User: How does this starting nanobody sit on its target, a bacterial DUF559 domain-containing protein?

Target: MKEVDKSTLRQRAKQLRQQSTDAEKHLWYYLRAKRLGYKFKRQVPIGTYIVDFVCLEKRLIIELDGGQHLESKKYDIARTTWLNAHGFKVLRFWNHDVLQQTTSVLEVIMQGLTEPNIENKCGIS

Starting design: QLQLVESGGGLVQAGGSLRLSCTASGSTNTMGWFRQGPGKEREFVAYIYLSSGSTYYADSVKGRFTISRDNAKNTLYLQMNSLKSEDTAVYYCAAKYWAGGNLQSVWGKGTRVTVSS

In silico complex, binder last:
């Protein structure tokens, strides 16, 4: 995995905020201005990664996945493992989920904000 | 870790049909299909949200492809009808699932579909 310096990360984060997708813009409308009761930031560098959205108070990261790049399984595992080791939880949603199932996505996000460290009962037995 | 195993890819003539299958090794939140054609970015094809049964399709496949799920078998299907040469791609099964408080993605290895003229 390639490590980048902080100034390069900051420049990339600014570019990504300027190039937000429809799904990112759609979700941001519901997250901004503490609309769920917690402050979110978008396109934030954490370690060597740029995350789509983060609530730092609750250490909750939200990632949107459009399938636009073929990432290796190792990269995705390493990214999540590193973030978990640094106290973050990661919720990944497909772009189409955000656009078509917005209420369900927001319910999952609210659960992550109010009950961190509790495993979700959705289909896990 | 959750595993996805695809099957059903192959060579088919334009206008033909093919059914893809994907079996999950455990419970999932959402399942779907993506595809990657030669020299193209991976693109969304269809998904099913398991709690509601809601489905959604990319515009390029609406009316031709049908996604469905057999909950008893933990198996996702993609029925592909009226196939066109532009449907040639590696098709990836994908799922969202819960692990350790994270909602994570998992991908299958893909199954190749080739549509000949």
């Amino acid at each position: 995995m390639k490590e980048v310096d902080k100034s390069t990360l900051r420049q990339r984060a600014k570019q990504l905020r300027q190039q937000s997708t429809d799904a990112e813009k759609h979700l941001w409308y519901y997250l901004r201005a503490k609309r769920l009761g917690y402050k979110f930031k978008r396109q934030v560098p954490i370690g060597t990664y740029i995350v789509d959205f983060v609530c730092l108070e609750k250490r909750l990261i939200i990632e949107l996945d459009g399938g636009q790049h073929l990432e290796s399984k190792k990269y995705d595992i390493a990214r999540t493992t590193w973030l978990n080791a640094h106290g973050f939880k990661v919720l990944r949603f497909w772009n189409h989920d955000v656009l078509q199932q917005t209420t369900s996505v927001l319910e999952v996000i609210m659960q992550g904000l109010t009950e961190p460290n509790i495993e979700n009962k959705c289909g896990i037995s | 870790q959750l595993q996805l195993v695809e099957s059903g890819g192959g060579l088919v003539q334009a206008g033909g049909s093919l059914r893809l299958s994907c079996t999950a090794s455990g419970s999932t939140n959402t399942m779907g299909w993506f595809r990657q054609g030669p020299g193209k970015e991976r693109e969304f094809v269809a998904y099913i949200y398991l709690s509601s049964g809601s489905t959604y399709y990319a515009d390029s496949v609406k009316g031709r492809f049908t996604i469905s799920r057999d909950n008893a078998k933990n198996t996702l299907y993609l029925q592909m009808n009226s196939l066109k040469s532009e449907d040639t791609a590696v098709y990836y099964c994908a799922a969202k699932y819960w692990a350790g408080g994270n909602l994570q993605s998992v991908w299958g290895k893909g199954t190749r579909v080739t549509v000949s003229s």

Reply: All structures and outcomes here are computed predictions, not measurements. Numbering runs sequentially along each chain, without an antibody scheme. Binder Leu103 pairs its backbone with target strand residues Val90 and Arg92. Binder Phe34, Tyr47, Ala94 and Lys96 gather around target Trp94, while binder Trp98 rests against target Leu91 and Val108.

User: What does changing binder tyrosine 47 to proline do?

Reply: Predicted affinity rises sharply, and this mutant becomes the working design. Tyrosine lies against target Trp94, His96 and Gln101, whereas proline only grazes Asp97. However, binder Phe34 gains target His96, and binder Tyr49 hydrogen-bonds to target Asp97. Removing the bulky ring may let these neighbours settle closer.

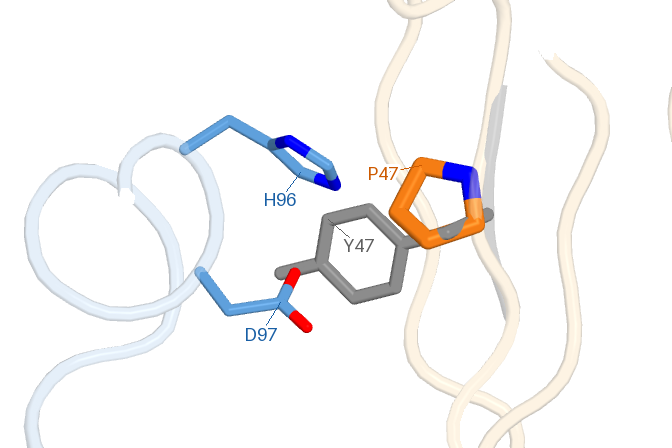
Tyrosine 47 (gray) to proline (orange) beside target His96 and Asp97 (blue), with the old binder laid onto the new pose. In every panel, a dashed line is a polar contact in that particular model; the text counts only contacts that most of the models share.

User: What about serine 52 to leucine with leucine 103 to glutamine?

Reply: The pair comes out far behind, and the prediction cannot place it reliably. Binder Ser52 has no stable contact, while Leu103 lies against the target's hydrophobic Leu91 and Phe93. Polar glutamine plausibly suits that patch poorly, though either substitution could be responsible.

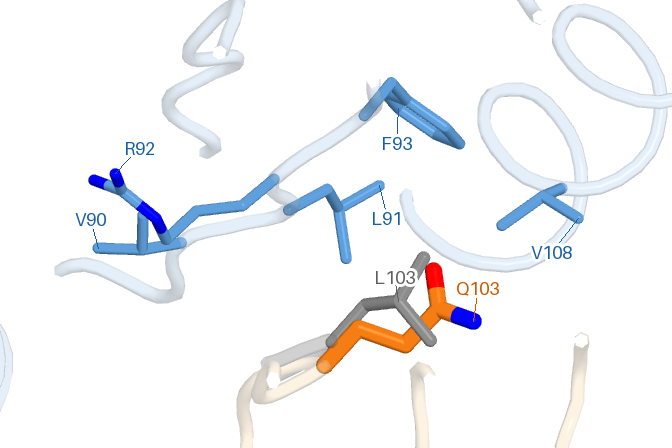
Leucine 103 to glutamine, laid onto the earlier pose, near target Val90, Leu91, Arg92 and Phe93.

User: And serine 27 to methionine with tyrosine 56 to glutamine?

Reply: The calculation strongly disfavors them. Position 27 loses target Cys122. Binder Tyr56 hydrogen-bonds to target His96 and Asp97 and touches Gln100 and Gln101, but glutamine keeps only Gln100. Both losses may matter.

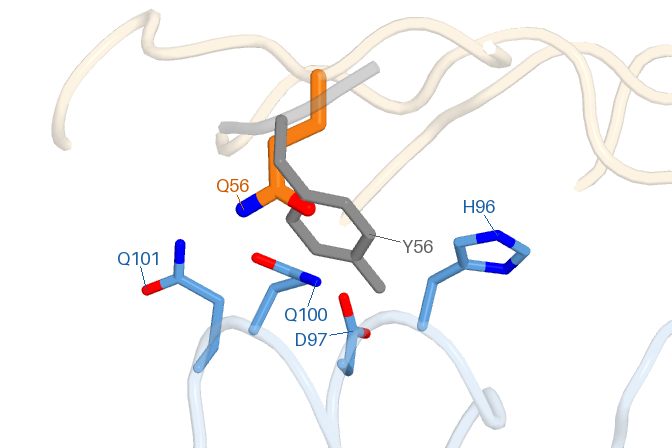
Tyrosine 56 to glutamine near target His96, Asp97, Gln100 and Gln101.

User: How does leucine 50 to valine fare?

Reply: It comes out ahead in the prediction and joins the working design. Neither side chain holds a target contact, so the effect is presumably indirect. Elsewhere, binder Ser27 gains hydrogen bonds to the backbone of target Lys121, and binder Tyr97 meets target Asn120.

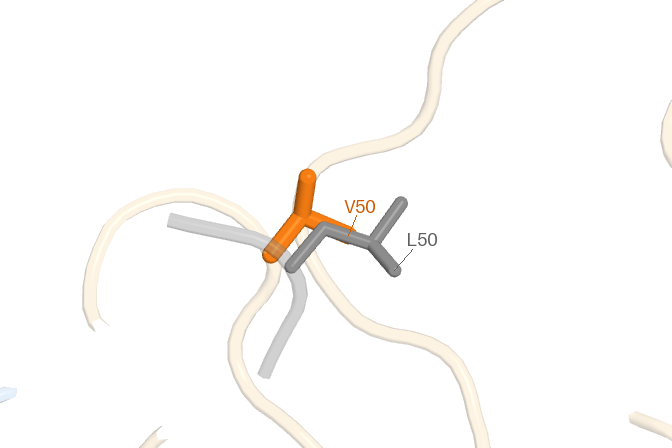
Leucine 50 to valine, with no target residue close enough to draw.

User: What happens with lysine 96 to serine?

Reply: Predicted affinity falls steeply. Lysine forms a salt bridge with target Asp65, hydrogen-bonds to the Arg92 backbone and lies along Phe93 and Trp94. Serine merely brushes Trp94, and the pose shifts. Lysine's reach and positive charge probably both help.

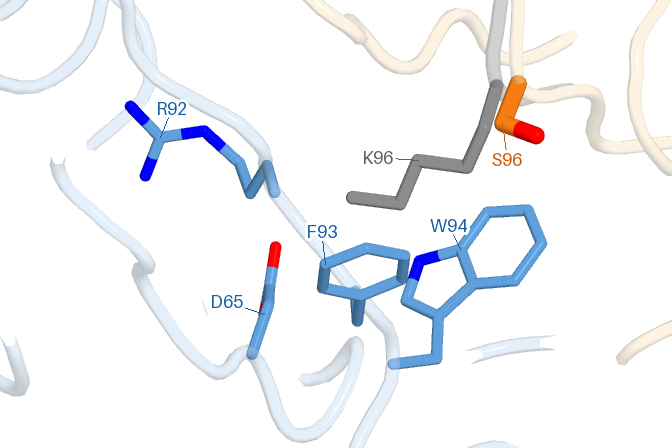
Lysine 96 to serine near target Asp65, Arg92, Phe93 and Trp94.

User: And tyrosine 49 to glutamine with glutamine 104 to leucine?

Reply: The calculation favors this mutant, and both substitutions enter the working design. Position 49 keeps target Gln101 but gives up Asp97 and Ser104. Position 104, previously without a stable contact, lightly touches target Thr80. Binder Glu41 and Pro47 also gain target Leu16 and His96, respectively. Neither substitution can be credited alone.

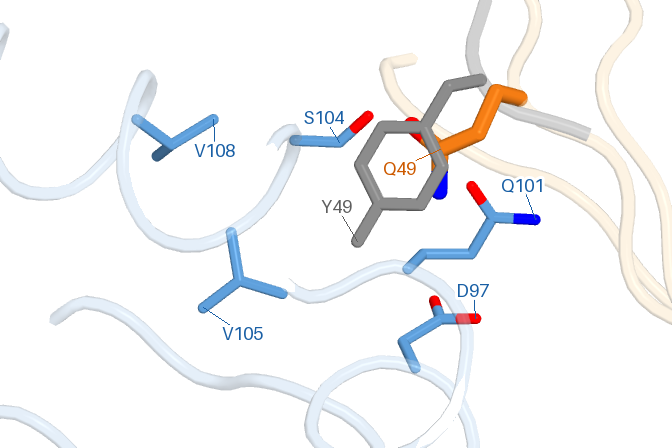
Tyrosine 49 to glutamine near target Asp97, Gln101 and Ser104.

User: What does glycine 101 to glutamine do?

Reply: Predicted affinity stays about level, so glycine remains. Glycine only skims the target, while glutamine hydrogen-bonds to target Glu115 and the backbones of Pro116 and Ile118. Binder Gly100, however, loses its bonds to target Lys89 and Glu119, perhaps cancelling the gain.

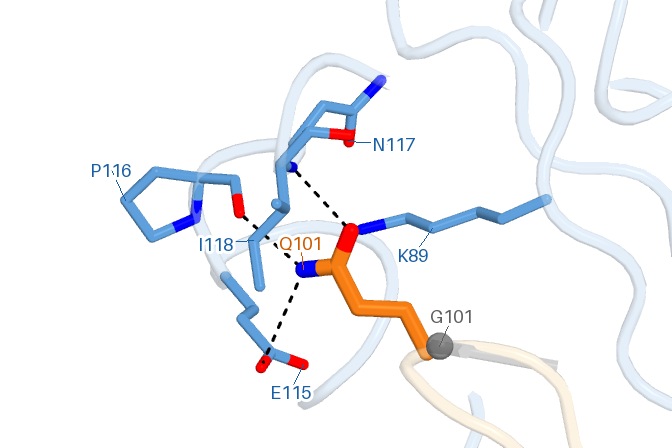
Glycine 101 to glutamine near target Lys89, Glu115, Pro116 and Ile118.

User: And serine 105 to arginine?

Reply: The prediction is roughly a tie, and serine stays. Arginine replaces glancing contacts with salt bridges to target Asp65 and Asp76. It also approaches target Arg92, whose like charge may offset that attraction.

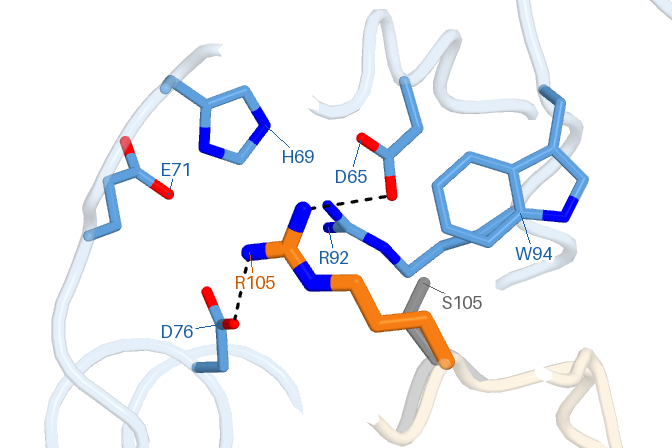
Serine 105 to arginine near target Asp65, Asp76 and Arg92.

User: How about serine 27 to tyrosine with serine 54 to proline?

Reply: This mutant lands far behind in the prediction. Neither residue at 27 makes a lasting contact here. Binder Ser54 hydrogen-bonds to target Gln101, which proline only grazes. That lost bond or a constrained loop could explain the drop, but the substitutions are not separated.

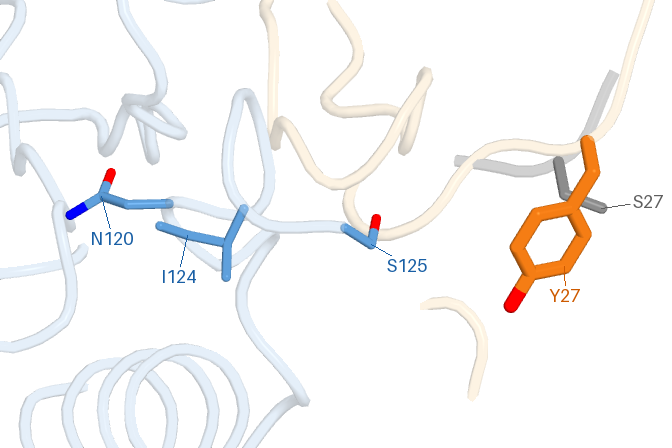
Serine 27 to tyrosine near target Asn120, Ile124 and Ser125.

User: What about glutamine 49 to tyrosine with glycine 101 to serine?

Reply: Predicted affinity falls. Tyrosine adds target Asp97 and Ser104 to the Gln101 contact, and serine settles against target Lys89. Yet binder Gly100 loses its backbone hydrogen bonds and binder Trp98 loses target Ile118, which may outweigh the added packing.

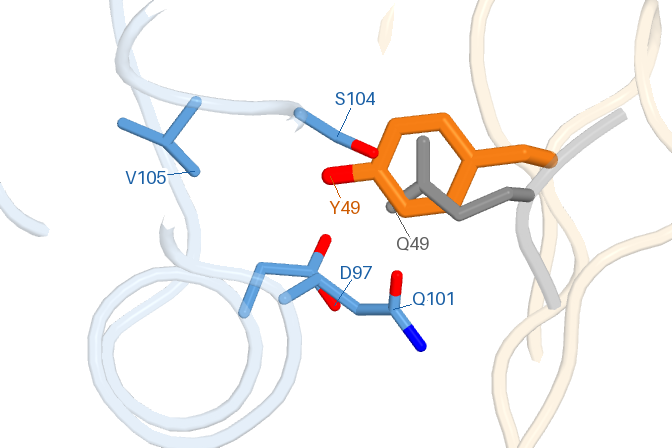
Glutamine 49 to tyrosine near target Asp97, Gln101 and Ser104.

User: And alanine 95 to phenylalanine?

Reply: It is heavily disfavored by the calculation. Both residues hardly reach target Trp94, but neighbouring binder Lys96 loses its salt bridge to target Asp65. The larger ring may disturb the loop that positions the lysine.

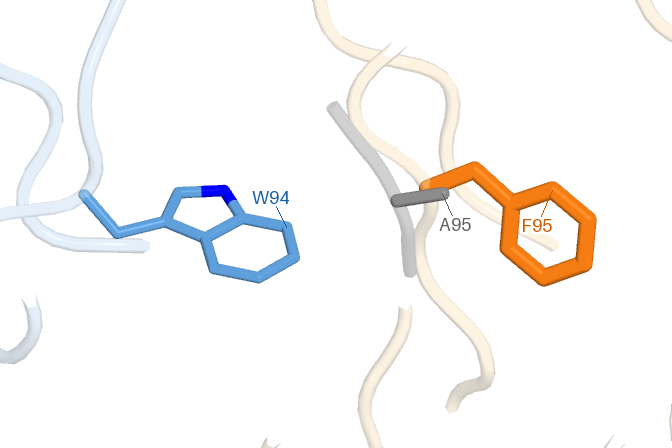
Alanine 95 to phenylalanine near target Trp94.

User: How does glycine 100 to serine compare?

Reply: Predicted affinity is essentially unchanged, and glycine is kept. The backbone hydrogen bond to target Lys89 survives while the one to Glu119 goes, suggesting the latter is dispensable.

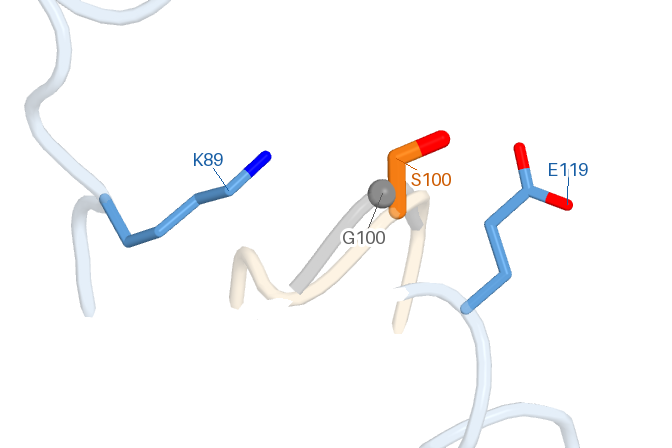
Glycine 100 to serine near target Lys89 and Glu119.

User: What of alanine 95 to leucine with lysine 96 to tyrosine?

Reply: They come out far behind in the prediction. Leucine, like alanine, only brushes target Trp94. Tyrosine keeps target Phe93 and Trp94 and hydrogen-bonds to Asp97, but the Asp65 salt bridge disappears and the pose moves. Bulk at 95 and lost charge at 96 could each contribute.

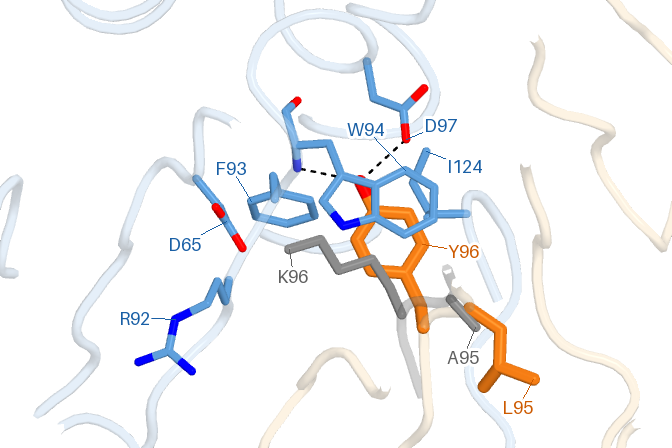
Alanine 95 to leucine and lysine 96 to tyrosine near target Asp65, Phe93, Trp94 and Asp97.

User: And methionine 31 to glycine with leucine 103 to phenylalanine?

Reply: The calculation shows no clear preference, so neither is adopted. Position 31 skims target Trp94 either way. Phenylalanine preserves leucine's backbone pairing and packing and adds target Val108, so another hydrophobic residue seems tolerated. Binder Lys96 loses its salt bridge, possibly offsetting this.

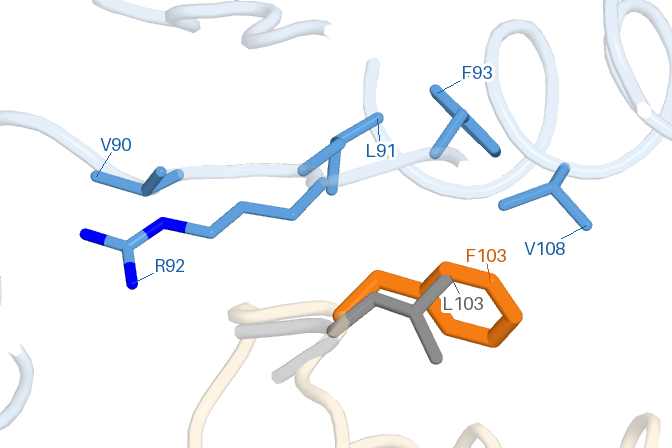
Leucine 103 to phenylalanine near target Leu91, Phe93 and Val108.

User: What about alanine 94 to isoleucine with alanine 95 to glycine?

Reply: The pair is disfavored by the calculation. Both positions meet target Trp94 much as before, and binder Ser105 even gains a hydrogen bond to target Arg92. The contacts do not explain this result.

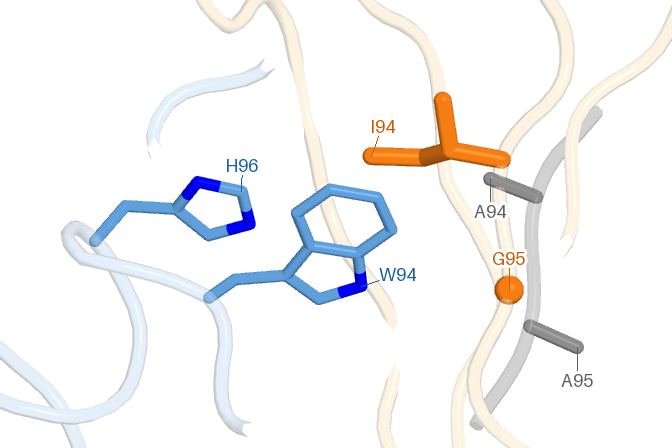
Alanine 94 to isoleucine and alanine 95 to glycine near target Trp94 and His96.

User: And proline 47 to tyrosine with glutamine 49 to tyrosine?

Reply: Predicted affinity falls a long way. Position 47 spreads from target His96 onto Trp94, position 49 leaves target Gln101, and both tyrosines hydrogen-bond to target Asp97. Binder Lys96 switches its salt bridge from target Asp65 to Asp97, apparently a poorer arrangement.

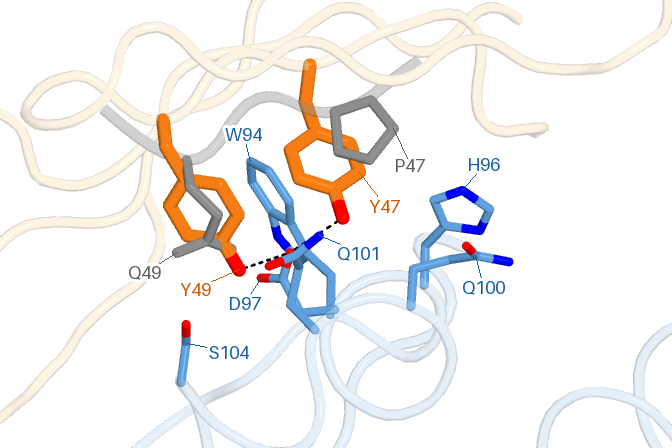
Proline 47 to tyrosine and glutamine 49 to tyrosine near target Trp94, His96, Asp97 and Gln101.

User: Which design leads overall?

Reply: The working design, carrying Pro47, Gln49, Val50 and Leu104, comes out far ahead of the start in the prediction, with a confidently modelled interface.

Its sequence is: QLQLVESGGGLVQAGGSLRLSCTASGSTNTMGWFRQGPGKEREFVAPIQVSSGSTYYADSVKGRFTISRDNAKNTLYLQMNSLKSEDTAVYYCAAKYWAGGNLLSVWGKGTRVTVSS

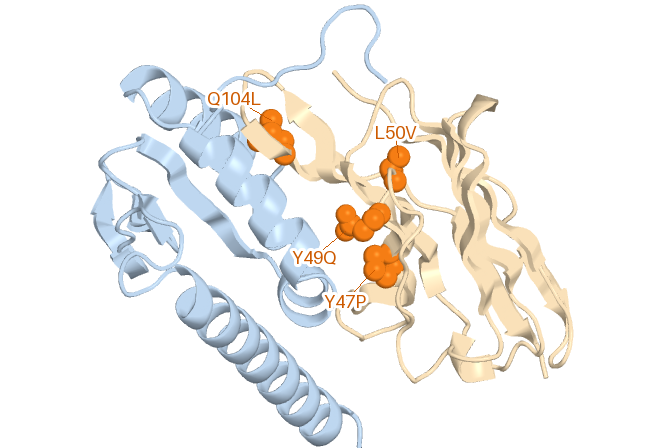
The whole final complex, with the target pale blue, the binder pale orange and side chains that differ from the start as orange spheres.

User: What does this target want from a binder?

Reply: The predictions favor a grip on the target strand from Lys89 to Trp94. On the binder, that means a hydrophobic residue at 103 with its backbone paired to the strand, and a long, positive Lys96 reaching target Asp65. Binder Phe34 and Trp98 supply aromatic packing, while Gly100 and Asn102 add hydrogen bonds.

Beside target His96 to Gln101, the favored binder has compact Pro47, polar Gln49 and Ser54, and aromatic Tyr56, though only 47 is tested alone. Valine is preferred to leucine at binder position 50.

The predictions argue against shortening binder Lys96 or putting bulk at 95 and, from paired substitutions, against a polar residue at 103. Extra contacts bring no predicted gain in the mutants where they displace existing hydrogen bonds or put like charges together.